The target was a bacterial chemotaxis protein: MVTEHRNELNERIDKIEAAYEYMLAYAAQGIESSVGTTQGQEVTAFLHDIETALDGLAGVVTAVAEAKNAEVVDTYRSFIDALETDALKTLGAVRLVLAQGSISSLLIDNLNASIHLRALLTDLFVFDEALK

The starting binder was a nanobody, numbered sequentially along its chain: QVQLVESGGGLVQAGGSLRLSCAASGRTFGILRTGWFRQAPGKEREFVAVVRTLSGSTDYAHSVKGRFTISRDNAKNTVYLQMNSLKPEDTAVYYCAVLLLDSTTGEYSYWGQGTQVTVSS

Computed backbone of the complex, before any changes:
């Protein structure tokens, strides 16, 4: 169903946006060590939410495009491939952060500045506008 | 540079309804979320409702949940606040604000000038 694929995409986007919002706030708090803190537990949970949301994201985007107009999917292929690349870069950066023993506000600020997540969100803005 | 213009405020009797509009113009690409806030005389500005641009998800302050509905017209870059079952304590200046994708602080980047809502008993 067109509605079901769009609902799946929206749920993934909501996880990504919620995590980004939290990470912006986390970066502002001046936390030097996440170990043993509520904020550290929360930022880690949000980073895992990003991992979940990115798994197979390009496939969900493809399904939404197909449901809207199957004839244009080949035209959109290069863009969807670029979106997939941005998702993989974001995932790589998220996993690098998750591999640390402690997640400082500075580390999250650098992740936020690294452009991968913003590039992915930009791709989603472009996609959403194109299919209106 | 984003400009926000609120409209739809006015005087209404308790139990009545109003619909506020927040029209965004200028460089509106990358608005992550649009929020409604209100400030009554002598009080701090408080959160009312928010809608997220991409997912459409919403959140509400406890005091308005079930009575107010925030929605977005994707085609017009306009966000609405439908206010039903209005109470005198809803009297305030209502502001809309947007958070942009390129924000580095998570604080709302642009604010409107506000529209007065007055609920008479």
């Amino acid at each position: 169903m067109v509605t079901e694929h769009r609902n799946e995409l929206n749920e993934r986007i909501d996880k990504i946006e919620a995590a980004y919002e939290y990470m912006l706030a986390y970066a502002a708090q001046g936390i030097e060590s996440s170990v043993g803190t509520t904020q550290g537990q929360e930022v880690t949970a949000f980073l895992h939410d990003i991992e979940t949301a990115l798994d197979g994201l390009a496939g969900v985007v493809t399904a939404v495009a197909e449901a809207k107009n199957a004839e244009v999917v080949d035209t959109y292929r290069s863009f969807i491939d670029a979106l997939e690349t941005d998702a993989l870069k974001t995932l790589g950066a998220v996993r690098l952060v998750l591999a640390q023993g402690s997640i400082s506000s500075l580390l999250i600020d650098n992740l936020n500045a690294s452009i991968h997540l913003r590039a992915l969100l930009t791709d989603l803005f472009v996609f959403d506008e194109a299919l209106k | 540079q984003v400009q926000l213009v609120e409209s739809g405020g006015g005087l209404v009797q308790a139990g009545g309804s109003l619909r506020l509009s927040c029209a965004a113009s200028g460089r509106t690409f990358g608005i992550l979320r649009t929020g409604w806030f209100r400030q009554a005389p002598g009080k701090e500005r408080e959160f009312v409702a928010v809608v997220r641009t991409l997912s459409g998800s919403t959140d509400y302050a406890h005091s308005v949940k079930g009575r107010f509905t925030i929605s977005r017209d994707n085609a017009k870059n306009t966000v609405y606040l439908q206010m039903n079952s209005l109470k005198p304590e809803d009297t305030a200046v209502y502001y809309c604000a947007v958070l942009l994708l390129d924000s580095t602080t998570g604080e709302y980047s642009y604010w409107g000038q506000g529209t007065q809502v007055t609920v008479s008993s």

All structures and binding outcomes here are computed predictions, and none was measured.

## Gly30 to asparagine

The first mutant, G30N, changed a CDR1 glycine that only grazed the target's Phe125. With this edit in the binder, predicted affinity fell. Asparagine made the same glancing contact, so the interface offered no clear explanation.

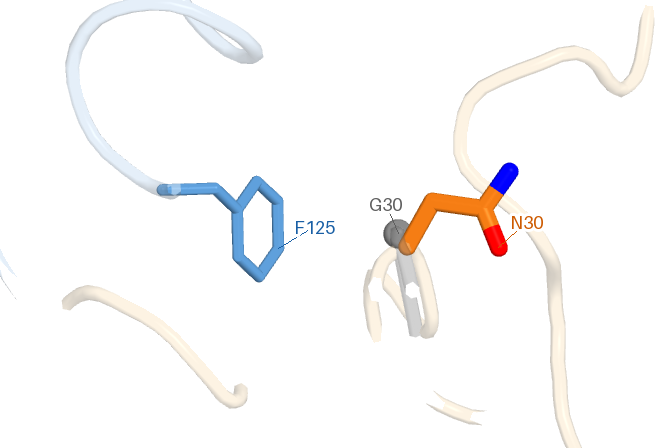
G30N beside the target's Phe125, with the old side chain gray, the new one orange and target residues blue. Only one of the repeated predictions is pictured each time, with dashes for its possible hydrogen bonds; some don't hold up in repeat predictions, and the text doesn't count them.

## Ser55 to proline

S55P replaced a CDR2 serine resting against the target's Ile13 and Asp14. The mutant was predicted to bind far more weakly than the starting design. It had no reliable docked position, perhaps because proline's ring restricted the loop backbone.

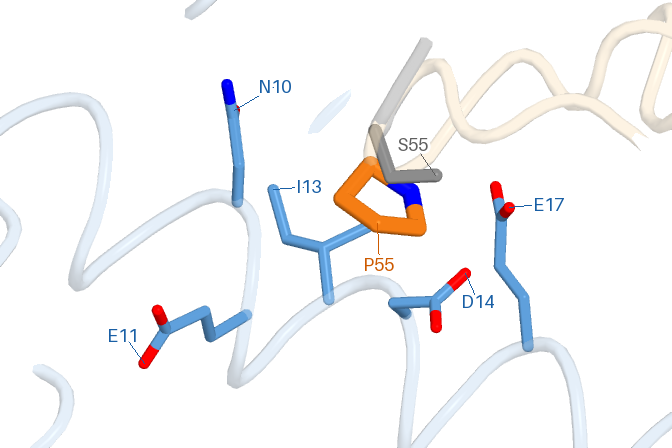
S55P overlaid on the earlier design's pose, near the target's Ile13, Asp14 and Glu17.

## Arg33 to tyrosine

R33Y removed a CDR1 arginine that formed a salt bridge with the target's Glu21. According to the model, this decreased binding.

Tyrosine hydrogen-bonded to Glu21 and the target's Glu17 backbone, and binder Ser55 also bonded to Glu17. However, the salt bridge was gone, and binder Leu101 lost its hold on the target's Tyr20 and Arg118. The neutral bonds apparently could not make up the difference.

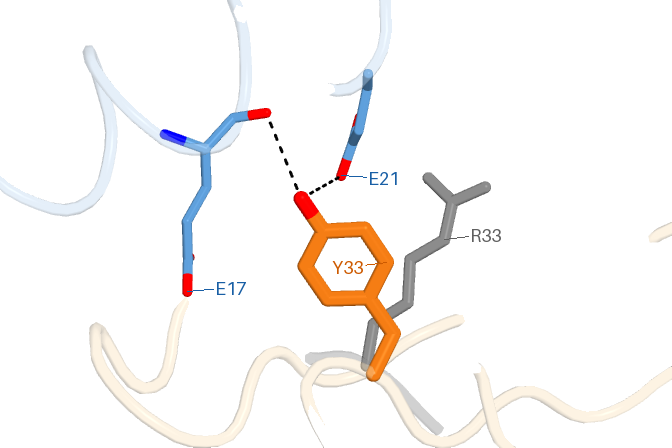
R33Y with the target's Glu17 and Glu21.

## Leu54 to isoleucine

L54I altered a CDR2 leucine nestled against the target's Ile13, Leu124 and Phe125. Predicted binding was far weaker than for the starting design, and the complex became uncertain. Isoleucine is just as greasy but branches nearer the backbone, suggesting that shape mattered here.

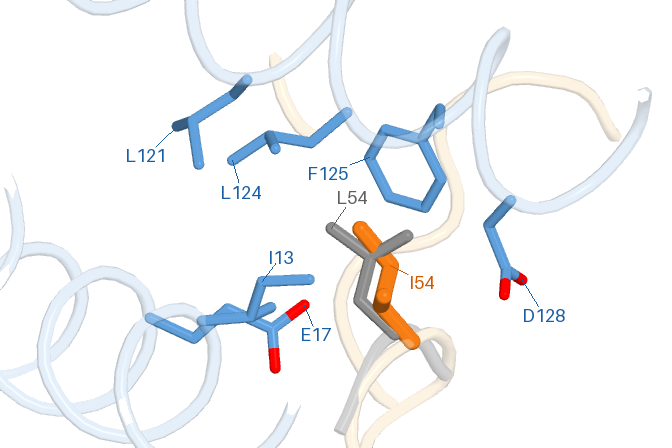
L54I among the target's Ile13, Leu124 and Phe125.

## Leu54 to glutamine

L54Q put an amide against the same three hydrophobic target residues. In silico, it looked like a major downgrade. No convincing pose emerged, plausibly because burying a polar group there was costly.

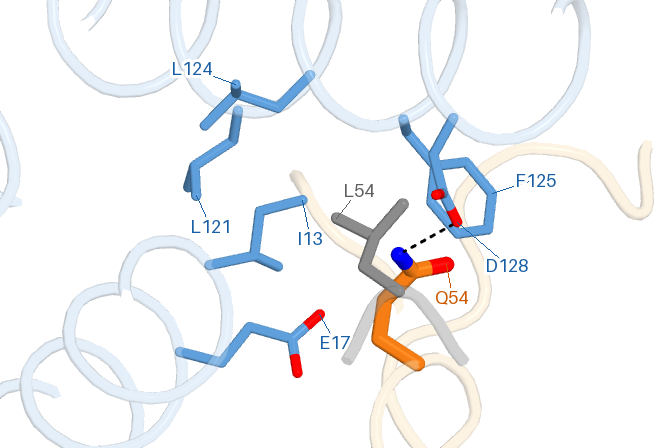
L54Q facing the target's Ile13, Leu124 and Phe125.

## Ser57 to arginine

S57R replaced a CDR2 serine that hydrogen-bonded to the target's Asp14. Predicted affinity dropped sharply, and the binder could not be placed reliably. Although arginine complements aspartate in charge, it may have been too long for this spot.

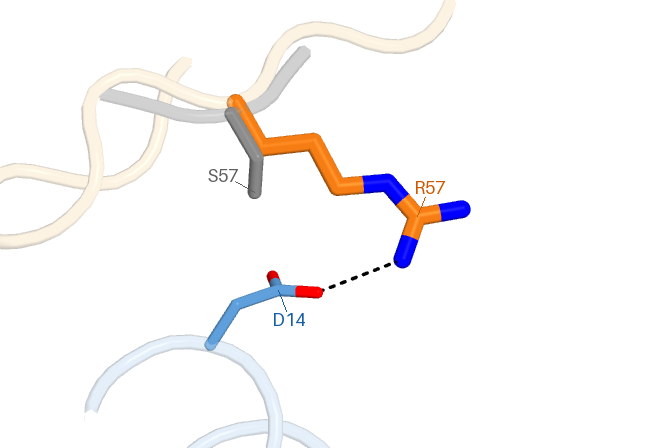
S57R next to the target's Asp14.

## Leu101 to asparagine

L101N changed a CDR3 leucine that leaned on the target's Arg118 and Leu121 and made a backbone hydrogen bond to its Tyr20. The mutant was a far weaker binder in the prediction, with no trustworthy pose. A short, polar side chain probably could not replace leucine's nonpolar contact.

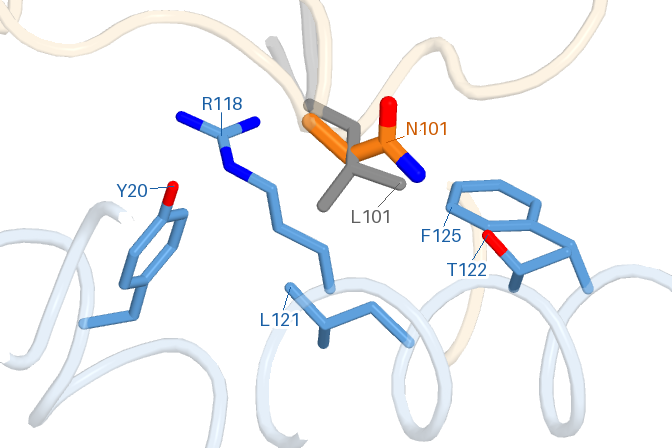
L101N near the target's Tyr20, Arg118 and Leu121.

## Ser55 to asparagine

S55N returned to the serine beside the target's Ile13 and Asp14. The model showed a steep decrease in binding and no settled complex. Together with the proline result, this suggested little room for anything larger than serine.

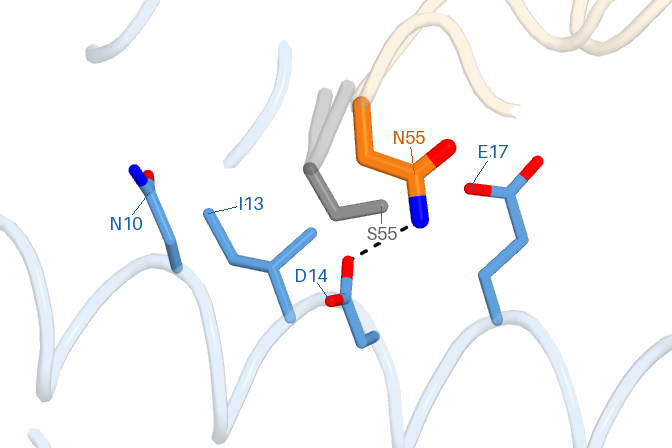
S55N with the target's Asn10, Ile13, Asp14 and Glu17.

## Thr105 to tyrosine

T105Y enlarged a CDR3 threonine that just brushed the target's Leu24. Predicted binding was about on par with the starting design, and the edit was not kept. Tyrosine reached the target's Ala27 and Ala28, and binder Leu54 picked up its Asp128, but these contacts seemed to add little.

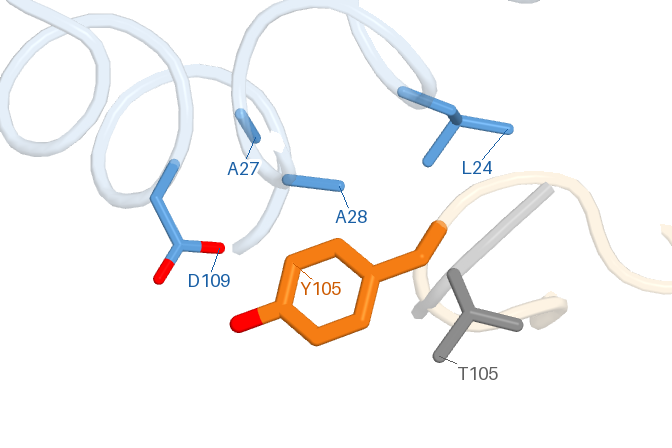
T105Y near the target's Leu24, Ala27 and Ala28.

## Leu32 to glycine

L32G removed a CDR1 side chain that lay against the target's Tyr20 and Phe125. Computationally, this was a large step down, leaving the pose unresolved. Glycine presumably left a gap beside the two rings and loosened the loop.

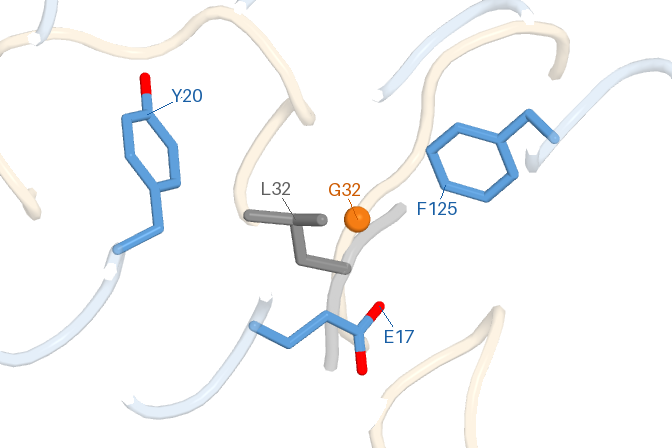
L32G beside the target's Tyr20 and Phe125.

## Leu32 to histidine

L32H offered those same target aromatics a polar ring in place of leucine. Predicted affinity again fell a long way, with no dependable pose. Since histidine fared poorly too, the site likely needed hydrophobic bulk of the right shape.

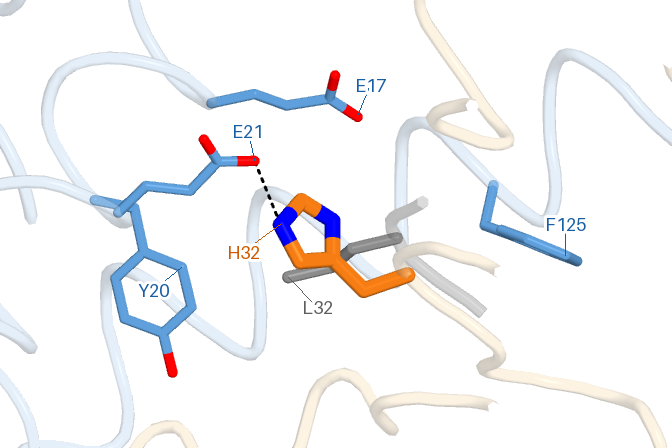
L32H with the target's Glu17, Tyr20, Glu21 and Phe125.

## Leu101 to methionine

L101M revisited the leucine touching the target's Tyr20, Arg118 and Leu121. This mutant was predicted to bind more strongly than the starting design and became the best design so far.

Methionine kept those contacts and extended to the target's Phe125, while binder Leu54 gained its Asp128. Unlike asparagine, a long, flexible, nonpolar chain apparently filled this surface well.

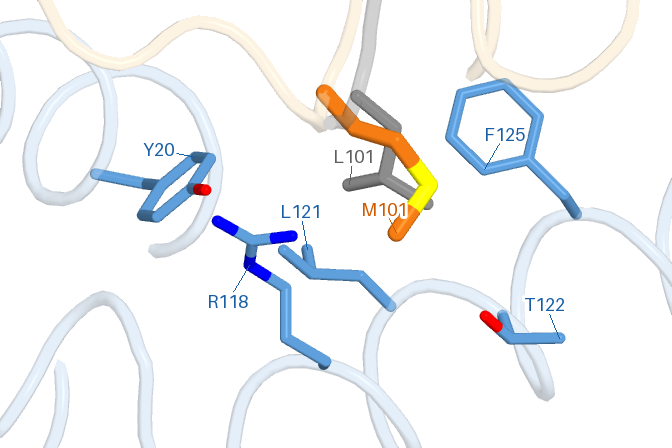
L101M among the target's Tyr20, Arg118, Leu121 and Phe125.

## Tyr108 to tryptophan

Added on top of L101M, Y108W swapped a CDR3 tyrosine that had no lasting contact with the target. The model found binding essentially unaffected, so the edit was dropped. Tryptophan also stayed clear of the target, and binder Leu54 lost a contact with the target's Glu17 at no evident cost.

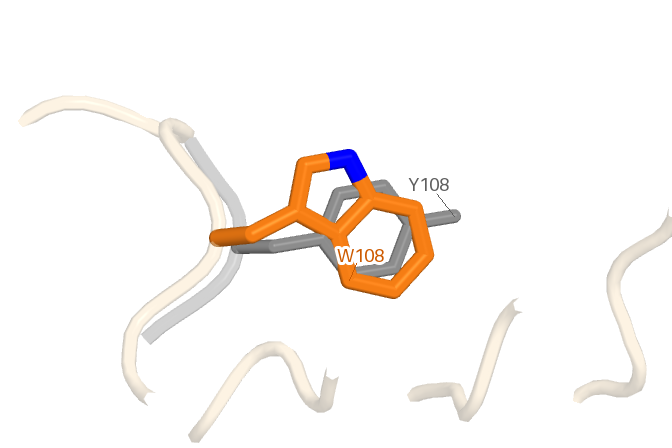
Y108W, with no target residue close enough to draw.

## Phe29 to tyrosine

F29Y added a hydroxyl to a CDR1 ring sitting against the target's Thr122 and Phe125. Predicted binding was far weaker than that of the best design so far.

Tyrosine hydrogen-bonded to Thr122 but no longer touched Phe125. Accommodating the hydroxyl may have pulled the ring from a more valuable aromatic contact.

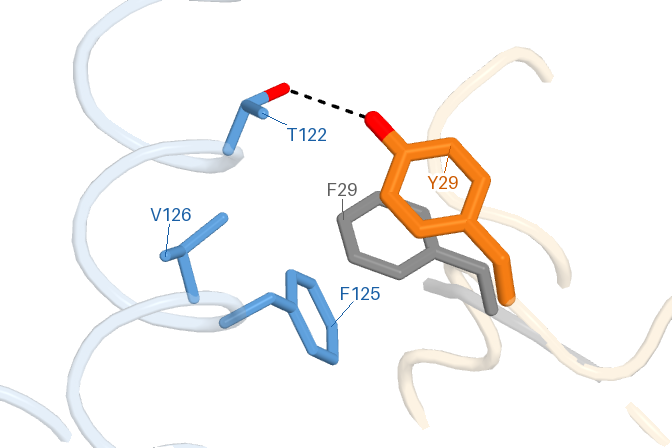
F29Y near the target's Thr122, Phe125 and Val126.

## Leu54 to methionine

L54M changed the leucine that, in the L101M design, touched the target's Ile13, Glu17, Leu124, Phe125 and Asp128. In silico it looked like an upgrade, making L54M/L101M the best design so far.

Methionine kept all those partners except Glu17 and made a backbone hydrogen bond to the target's Arg6. Binder Leu32 now touched Glu17 and binder Arg52 formed a salt bridge with it, though binder Ser55 stopped pressing against the target's Asp14. Being nonpolar and unbranched, methionine probably fitted in a way that glutamine and isoleucine could not.

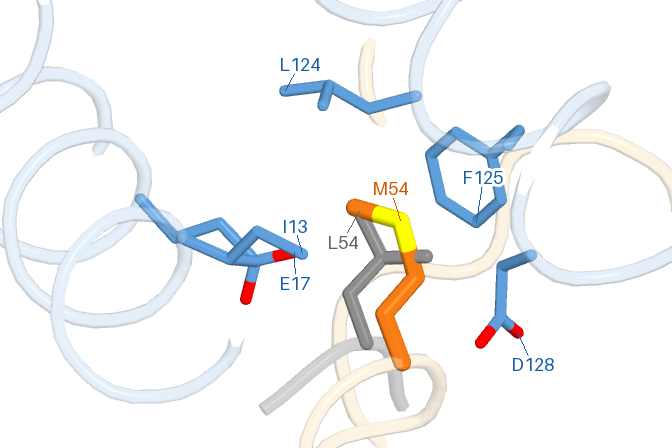
L54M among the target's Ile13, Glu17, Leu124, Phe125 and Asp128.

## Arg33 to lysine

R33K exchanged the arginine paired with the target's Glu21 for another positive residue. Predicted affinity rose, and the edit joined the two methionines in the best design so far.

Lysine preserved the salt bridge that tyrosine had lost, and binder Met101 gained the target's Thr122. The slimmer side chain may have let the surfaces settle together, although the contacts only hinted at this.

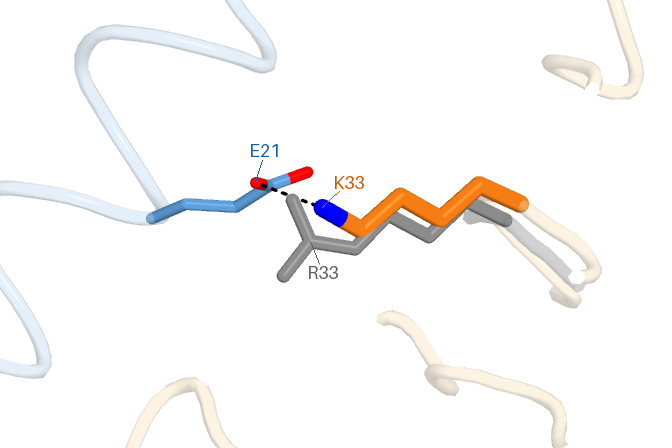
R33K with the target's Glu21.

## Arg52 to tyrosine

R52Y replaced a CDR2 arginine that formed salt bridges with the target's Glu17 and Glu21. The mutant was predicted to bind more weakly than the best design so far and was discarded. Tyrosine touched and hydrogen-bonded to Glu21, but both salt bridges disappeared, suggesting again that this acidic patch preferred positive charge.

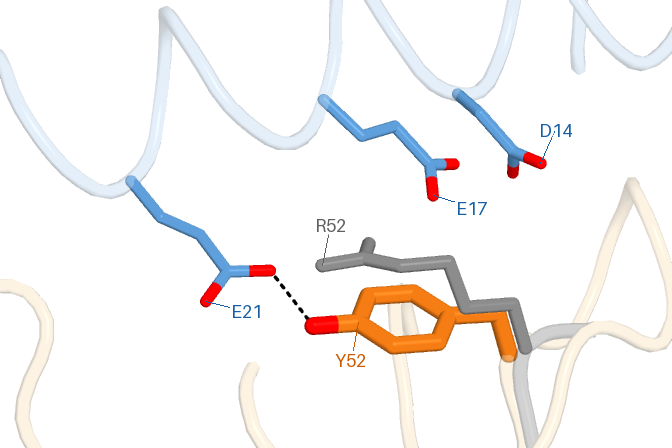
R52Y near the target's Asp14, Glu17 and Glu21.

## What the target wants

The best design overall was R33K/L54M/L101M, predicted to bind far better than the start, with a confidently modelled interface: QVQLVESGGGLVQAGGSLRLSCAASGRTFGILKTGWFRQAPGKEREFVAVVRTMSGSTDYAHSVKGRFTISRDNAKNTVYLQMNSLKPEDTAVYYCAVLLMDSTTGEYSYWGQGTQVTVSS

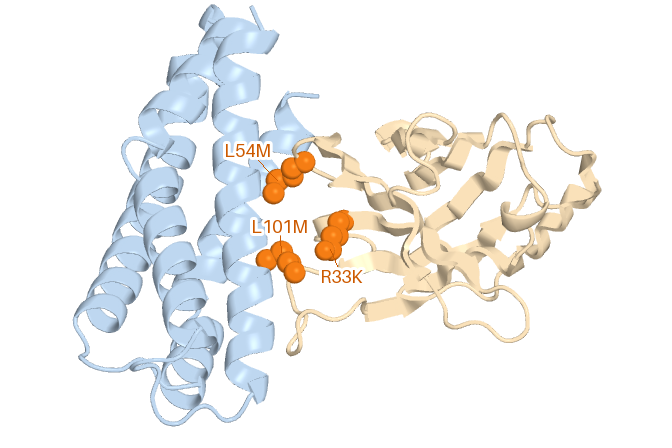
The final complex, with the target pale blue, the binder pale orange and the changed side chains as orange spheres.

The predictions favored nonpolar side chains gathered around the target's helical Phe125 and nearby Ile13, Tyr20, Leu121 and Leu124. On the binder, that meant phenylalanine at 29, leucine at 32 and flexible methionines at 54 and 101. They also favored positive charge facing the target's Glu17 and Glu21, supplied by binder Lys33 and Arg52, and small serines at binder positions 55 and 57 to hydrogen-bond with the target's Asp14.

They disfavored polar groups in the hydrophobic cluster, glycine at 32, isoleucine at 54, asparagine at 30, larger residues at the two serines, and trading salt bridges for neutral hydrogen bonds. Bigger aromatics at the peripheral binder positions 105 and 108 brought no clear predicted gain.